Biochemist: A phenylalanine on one of the target's strands lies among aromatic side chains from a nanobody. The target is Hcp, the tube protein of the Escherichia coli type VI secretion system.

Its sequence is: MGNRWQSGHENEIFTFSLANSITNTGLGSQLQGITFCKLIDKSTPLLINSINNNEQLFMEFDFYRINRFGRWEKYYYIQLRGAFLSAIHHQIIENQLDTETITVSYEFILCQHLIANTEFSYLVGTP

The starting nanobody is: QVQLVESGGGSVQAGGSLRLSCAASGYTVSDRDSAWFRQAPGKGDERVAVIDPRDGSTNYADSVKGRFTISQDNAKNTVYLQMNSLKPEDTALYYCASLPAKFPGIRAWNWGQGTQVTVSS

Predicted complex (target, then binder):
């Protein structure tokens, strides 16, 4: 019945940002982890508990844009396997939105551009 | 603290049925969304079914609609996946997952070790 993947995008303004960095040092790719920023909300204590318990997570990130026809479309997607929330930083500043920044380390990342059907994946470390 | 233990996997002929179970501990299944994932070779994990414990609403991947049913038993703290009309392409390692934290566009799942399902023709 309800498609929760879409309902929040039809009626809400997205309030997070995400930064990811992958560099090549001439000896191989270096993954810097992911940092994302969101409004402080009811999930914040749960995220702190996840950090406190060093919980291993599987994380999914959906990225939406308004296409040329005026409709929301999911165009980019990130999966993290073997992920850990390593830090949370609150930013509570007068006359600004109350935000928090969360840092994620991971063992595996998959990035997909869903419209172009291109992708990248990488498993940190060996076998 | 949170643990998810899957069972019920195995080998079955095409057209057959299996029921997977996921015993949860360290949290109450009625407090969190639950899902089943399966591992797709060379790509990523596919989310095949999701259930919201608050209203019982469900969502399924197109590849399994009409064949798979997710459910839960709050008294046993257990999540189930009923898989009918199985096809060889359903062969995968199936994971149970729970959603401790969700915000627009982001899901962070706890997950189990998985149970293997093999469907032969």
């Amino acid at each position: 019945m309800g498609n929760r993947w879409q309902s929040g995008h039809e009626n809400e303004i997205f309030t997070f940002s995400l930064a990811n960095s992958i560099t090549n040092t001439g000896l191989g790719s270096q993954l810097q982890g992911i940092t994302f920023c969101k409004l402080i909300d009811k999930s914040t204590p749960l995220l702190i508990n996840s950090i406190n318990n060093n919980e291993q997570l599987f994380m999914e990130f959906d990225f939406y844009r308004i296409n040329r026809f005026g409709r929301w479309e999911k165009y980019y997607y990130i999966q993290l396997r073997g992920a850990f929330l390593s830090a949370i930083h609150h930013q509570i500043i007068e006359n600004q939105l109350d935000t928090e920044t969360i840092t994620v380390s991971y063992e595996f990342i998959l990035c997909q551009h869903l419209i172009a059907n291109t992708e990248f994946s990488y498993l940190v470390g060996t076998p | 603290q949170v643990q998810l233990v899957e069972s019920g996997g195995g080998s079955v002929q095409a057209g057959g049925s299996l029921r997977l179970s996921c015993a949860a501990s360290g949290y109450t299944v009625s407090d969190r969304d639950s899902a089943w994932f399966r591992q797709a070779p060379g790509k990523g994990d596919e989310r095949v079914a999701v259930i919201d414990p608050r209203d019982g609403s469900t969502n399924y991947a197109d590849s399994v609609k009409g064949r798979f049913t997710i459910s839960q038993d709050n008294a046993k703290n257990t999540v189930y996946l009923q898989m009918n009309s199985l096809k060889p392409e359903d062969t995968a390692l199936y994971y149970c997952a729970s959603l401790p934290a969700k915000f627009p566009g982001i899901r962070a799942w706890n997950w189990g070790q998985g149970t293997q399902v093999t469907v032969s023709s």

How do they meet?

Structural biologist: All the structures and binding effects here are computed, not measured. Numbering runs sequentially along each chain, without an antibody scheme. That phenylalanine is target F58, contacted by binder F37, W109 and W111. The binder's CDR3 pairs its backbone with target F58, E60 and D62, while binder F103 and I106 reach a hydrophobic patch around target F36. This design is our first incumbent, the best so far, on which each variant is built and against which it is judged.

Biochemist: What happens with the binder edits D33Y, V50A and I106Y?

Structural biologist: Predicted binding is sharply reduced, and no reliable pose emerges. D33 in CDR1 and V50 in CDR2 have no lasting target contacts, whereas I106 rests against target F16, F36 and F61. Tyrosine may be too bulky there, but the edits cannot be separated.

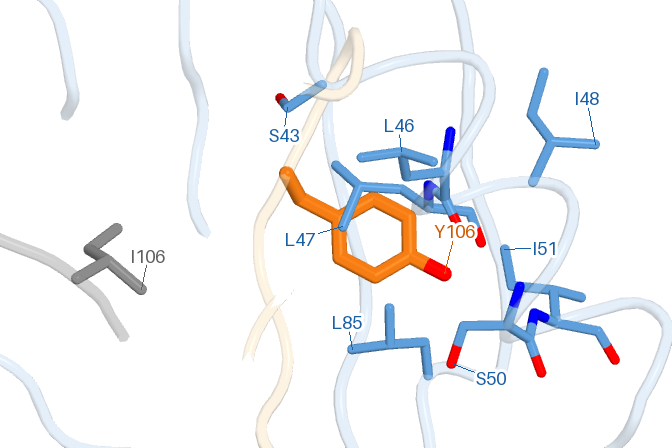
I106Y is overlaid on the earlier design's pose, with the old side chain gray, the new one orange and target residues including L46, L47 and S50 blue. Dashes in these pictures mark polar contacts in a single prediction; the discussion ignores those that don't recur across predictions.

Biochemist: And I106H alone?

Structural biologist: It is predicted to destabilize the complex severely, leaving the binding mode uncertain. A flat, polar imidazole is probably a poor substitute for compact isoleucine among the target's phenylalanines.

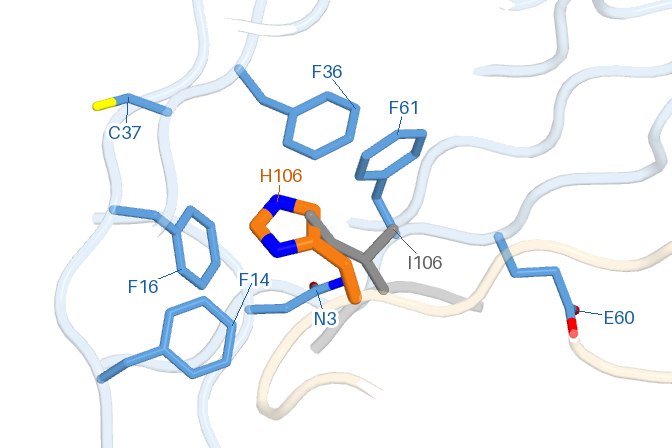
I106H is shown with target F16, F36 and F61.

Biochemist: What about D52W with R107K?

Structural biologist: Predicted binding is greatly reduced, with no dependable pose. D52 in CDR2 makes no steady contact, but R107 forms salt bridges with target E60 and D62. Lysine keeps the charge without the broad guanidinium group, which might matter, though the new tryptophan could also be responsible.

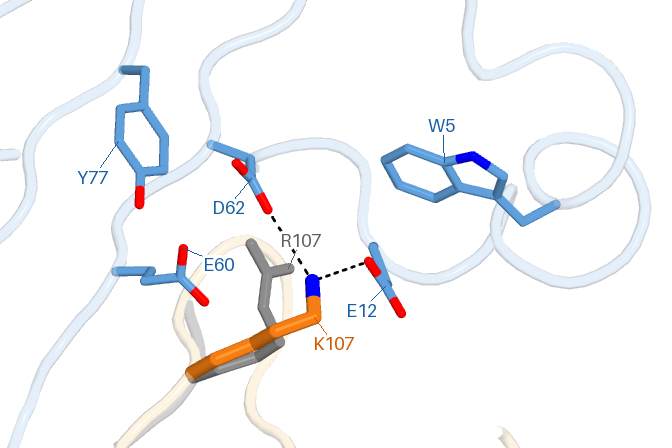
R107K appears with target E12, E60 and D62.

Biochemist: How does P104G fare?

Structural biologist: This edit is predicted to stabilize the complex, and the variant becomes the incumbent. The CDR3 proline only grazes target E12 and F16, and glycine likewise brushes E12 and F14. Those contacts don't explain the gain. Glycine may let the loop adopt a shape that proline's ring forbids.

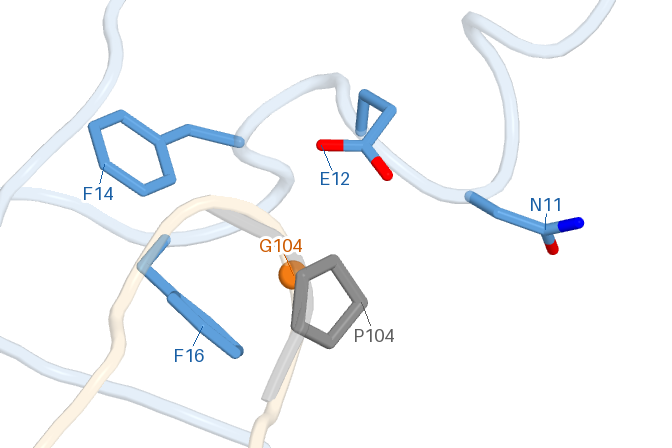
P104G is drawn beside target N11, E12, F14 and F16.

Biochemist: Suppose I106E accompanies R107K.

Structural biologist: Predicted binding is heavily reduced, and the nanobody has no convincing placement. Glutamate would bring a charge into the aromatic patch, near an already acidic strand. That seems costly, but the arginine's salt bridges are at stake too.

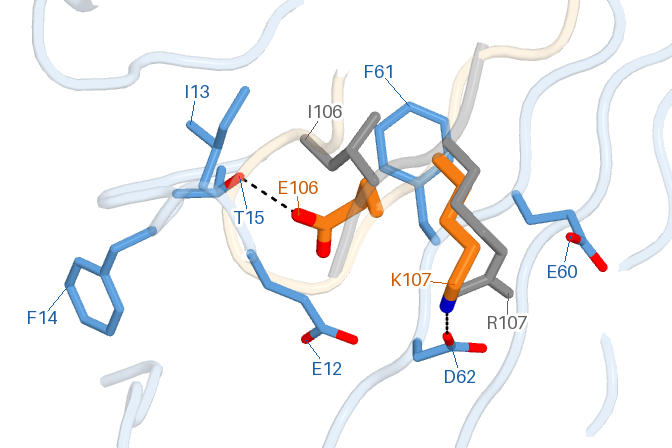
I106E and R107K are shown with target F14, E60, F61 and D62.

Biochemist: What do P100V, R107A and W109Y do together?

Structural biologist: They are predicted to destabilize the complex. In CDR3, V100 lightly touches target L46, as proline does, and also L57. Y109 preserves the tryptophan's contacts with target F58 and E60, and framework Q39 gains a hydrogen bond to target R81. A107 keeps its backbone bond to target E60 but loses both salt bridges, the likeliest cost.

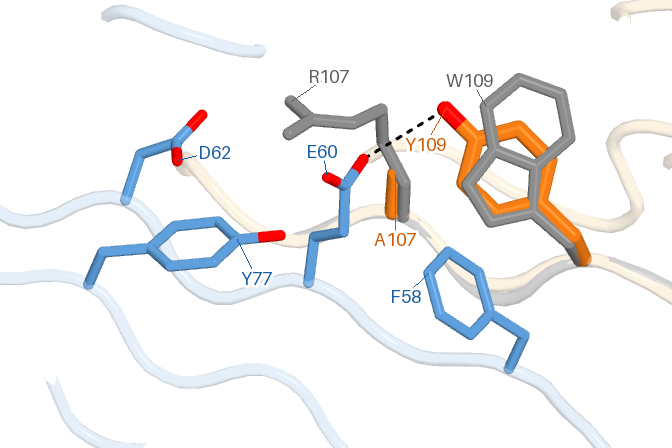
R107A and W109Y appear alongside target F58, E60 and D62.

Biochemist: And F103D, G104S and I106L?

Structural biologist: Predicted binding is drastically reduced, without a trustworthy pose. F103 lies against target F36, K38, S43 and L47, a surface that a small, charged aspartate would cover poorly. Serine also restricts the loop, and leucine branches differently from isoleucine, so no single edit can be blamed.

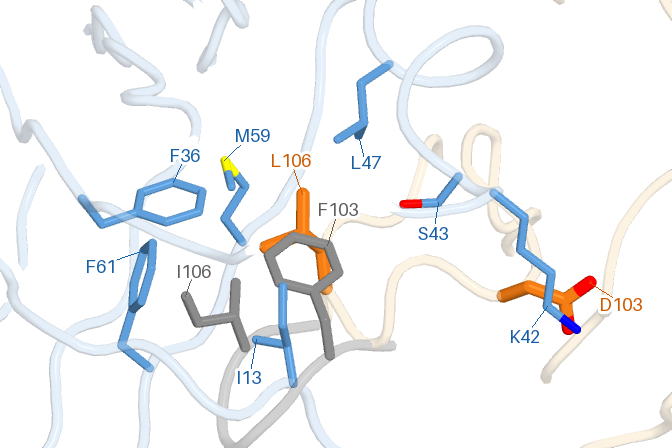
F103D and I106L are drawn with target F36, S43, L47 and F61.

Biochemist: What about F103L, G105A and W109N?

Structural biologist: The combination is predicted to destabilize the complex greatly, and its arrangement is unresolved. It removes the rings that contact target F36 and F58, and adds a methyl group where the binder's backbone bonds to target D62. Any of these could contribute.

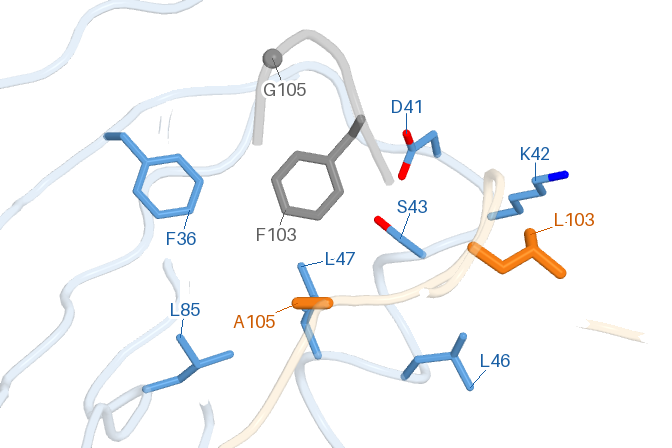
F103L and G105A are overlaid on the earlier design's pose, with target F36, S43 and L47.

Biochemist: What does W109Y do by itself?

Structural biologist: Predicted binding is essentially unchanged, so the incumbent stays. Tyrosine retains the backbone bond and packing with target F58 and the hydrogen bond to E60, against which it now also rests. Either aromatic ring with a hydrogen-bond donor seems adequate. This points to the other edits as the cause of the loss with P100V and R107A.

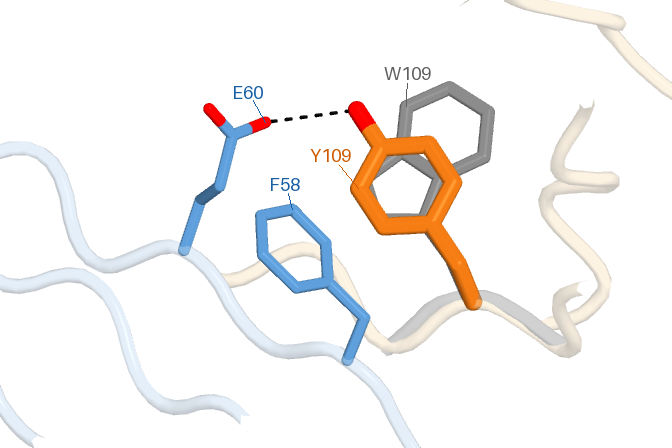
W109Y is shown beside target F58 and E60.

Biochemist: And R107H?

Structural biologist: Predicted binding is strongly reduced. The backbone bond to target E60 survives, but the side-chain packing and the salt bridges to E60 and D62 disappear. Histidine is shorter and mostly neutral, so it probably cannot serve this acidic pair.

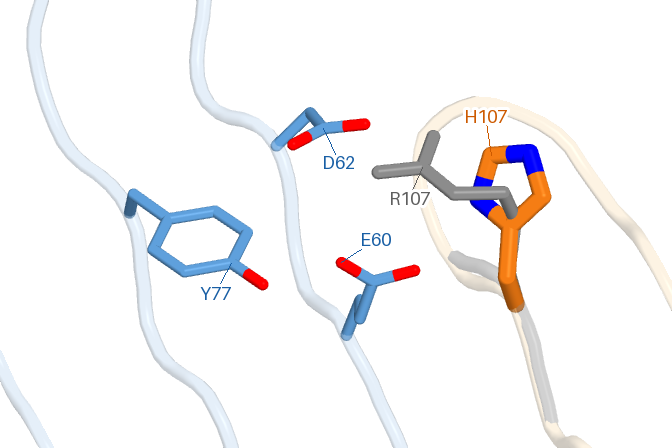
R107H appears with target E60, D62 and Y77.

Biochemist: How about R107Q?

Structural biologist: Glutamine is predicted to destabilize the complex severely, with no credible pose. It can donate hydrogen bonds but lacks the charge, again suggesting that the salt bridges matter. Charge alone doesn't explain why the alanine-containing variant suffers less.

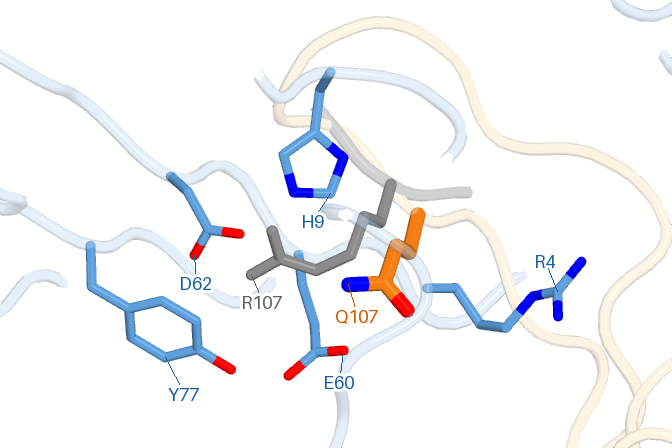
R107Q is drawn with target E60, D62 and Y77.

Biochemist: What if G105A joins R107H?

Structural biologist: Predicted binding is far below the incumbent's, and the pose is in doubt. Both positions normally bond to the target's E60 to D62 stretch. Since R107H is already very costly alone, this says little about the alanine.

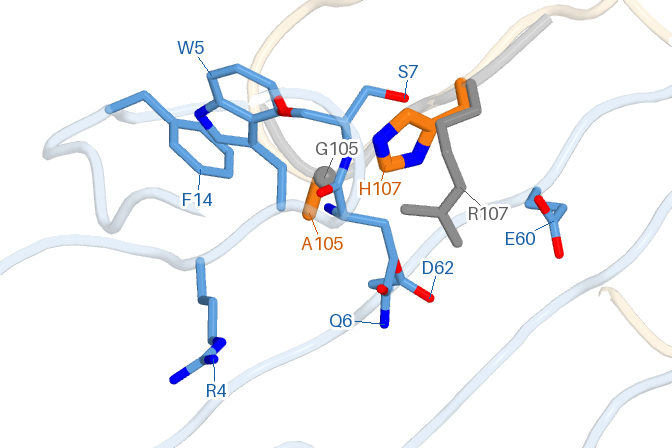
G105A and R107H are shown with target F14, E60 and D62.

Biochemist: What comes of P100S with A108I?

Structural biologist: Predicted binding is improved, and both edits pass into the new incumbent. Serine, like proline, only skims target L46. Alanine at 108 contacts target M59, whereas isoleucine reaches L57 as well. Framework W111 also gains packing on target Q56 and L57 and a hydrogen bond to the Q56 backbone. Fuller hydrophobic coverage is a plausible reason, though neither edit is tested alone.

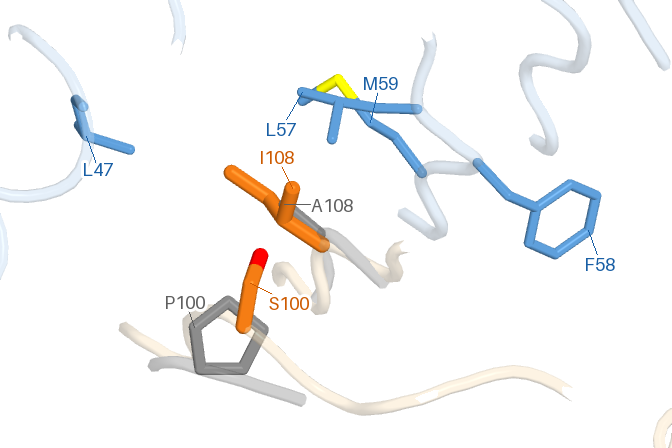
P100S and A108I appear with target L47, L57, F58 and M59.

Biochemist: And S34T, L99P and G104A?

Structural biologist: Together they are predicted to destabilize the complex badly, and no pose stands out as reliable. S34 in CDR1 and L99 in CDR3 have no persistent target contacts, and G104 just brushes target F14. Lost contacts hardly account for this, but proline or alanine might distort CDR3.

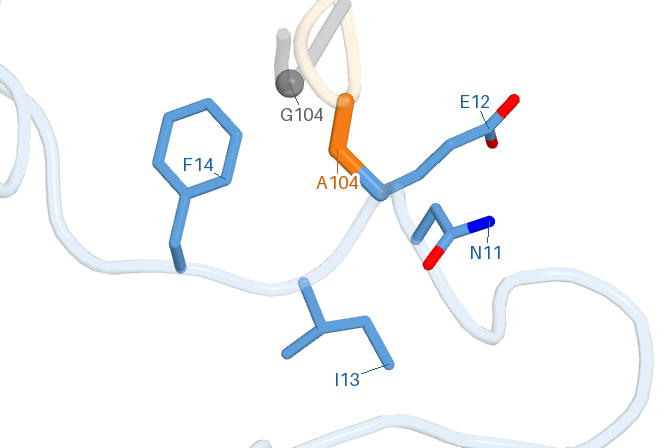
G104A is drawn near target N11, E12, I13 and F14.

Biochemist: What does N110W do?

Structural biologist: It leaves predicted binding about the same and is not kept. The CDR3 asparagine grazes target E55 and L57. Tryptophan rests on E55 and hydrogen-bonds to it, while framework D45 gains packing on target Q79. Extra contact with a flexible, charged side chain apparently adds little.

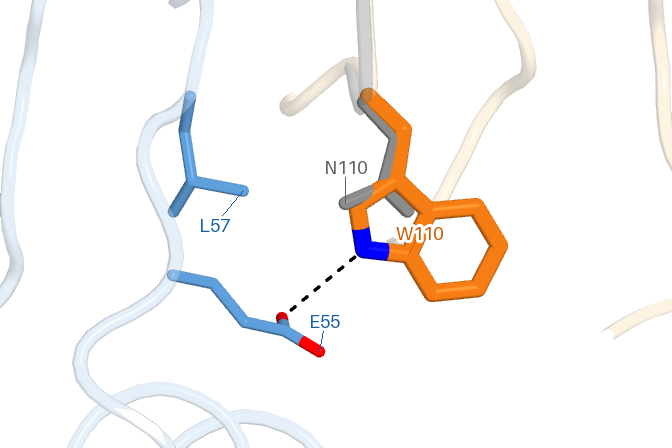
N110W is shown with target E55 and L57.

Biochemist: And I106T?

Structural biologist: Predicted binding is roughly unchanged, so the incumbent keeps isoleucine. It contacts target F36 and F61, while threonine holds only F61. Both side chains branch at the beta carbon, unlike histidine, so compact shape may matter more here than strict hydrophobicity.

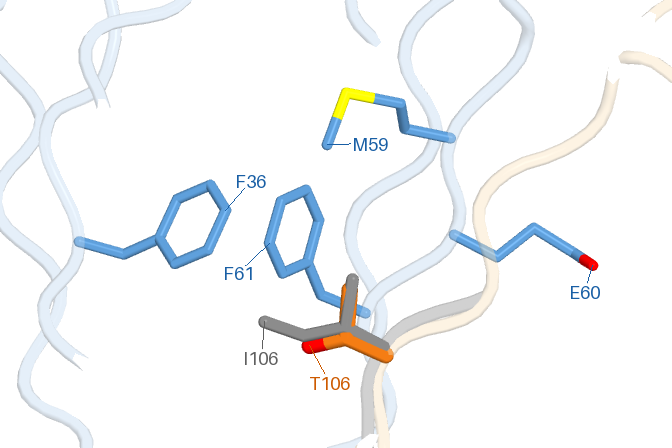
I106T appears among target F36, M59, E60 and F61.

Biochemist: What about D33N, S100L and W109Y?

Structural biologist: These edits are predicted to stabilize the complex, and the variant takes over as incumbent. Where serine only skims target L46, leucine nestles against L46, L47 and L57, although binder F103 loses its contact with target S43. N33 makes no steady contact, and Y109 again engages target F58 and E60. Since W109Y is neutral alone in an earlier design, leucine is the likeliest contributor, but it is not isolated.

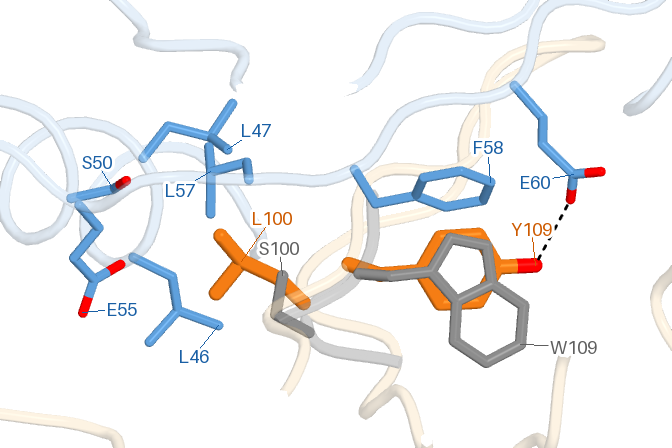
S100L and W109Y are drawn with target L46, L47, L57, F58 and E60.

Biochemist: Which design is best overall?

Structural biologist: That incumbent, which differs from the start by D33N, P100L, P104G, A108I and W109Y. Its predicted binding is greatly improved over the starting design, and its interface is modelled with confidence.

Its sequence is: QVQLVESGGGSVQAGGSLRLSCAASGYTVSDRNSAWFRQAPGKGDERVAVIDPRDGSTNYADSVKGRFTISQDNAKNTVYLQMNSLKPEDTALYYCASLLAKFGGIRIYNWGQGTQVTVSS

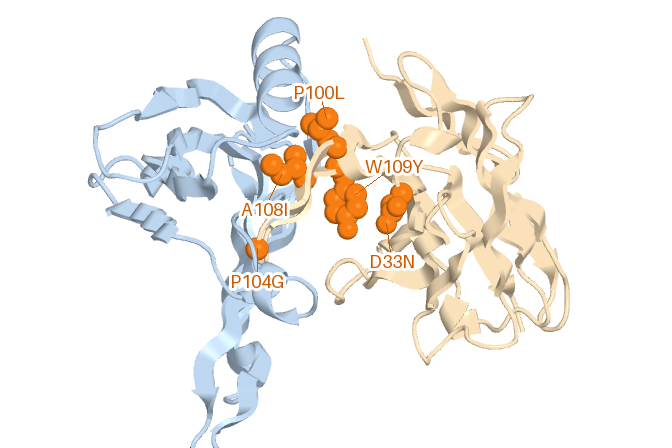
The final complex has the target in pale blue and the binder in pale orange, with side chains that differ from the start as orange spheres.

Biochemist: So what does this target want from a binder?

Structural biologist: The predictions favor a CDR3 that pairs its backbone with the target's F58 to D62 strand and presents arginine at 107 to E60 and D62. Framework R47 and D45 add salt bridges to target E60 and R81. Around target F58, the preferred design keeps aromatic F37 and W111, with tryptophan or tyrosine at 109.

Leucine at binder position 100 and isoleucine at 108 appear to suit the hydrophobic surface of target L46, L47, L57 and M59. Position 106 accepts compact, branched isoleucine or threonine against target F61, and glycine beats proline at 104. F103 and G105 seem worth keeping, though they are only ever changed alongside other residues.

The predictions argue against histidine at 106, histidine or glutamine at 107 and, less certainly, acidic residues facing target F36. Extra bulk at 110 brings no clear predicted benefit.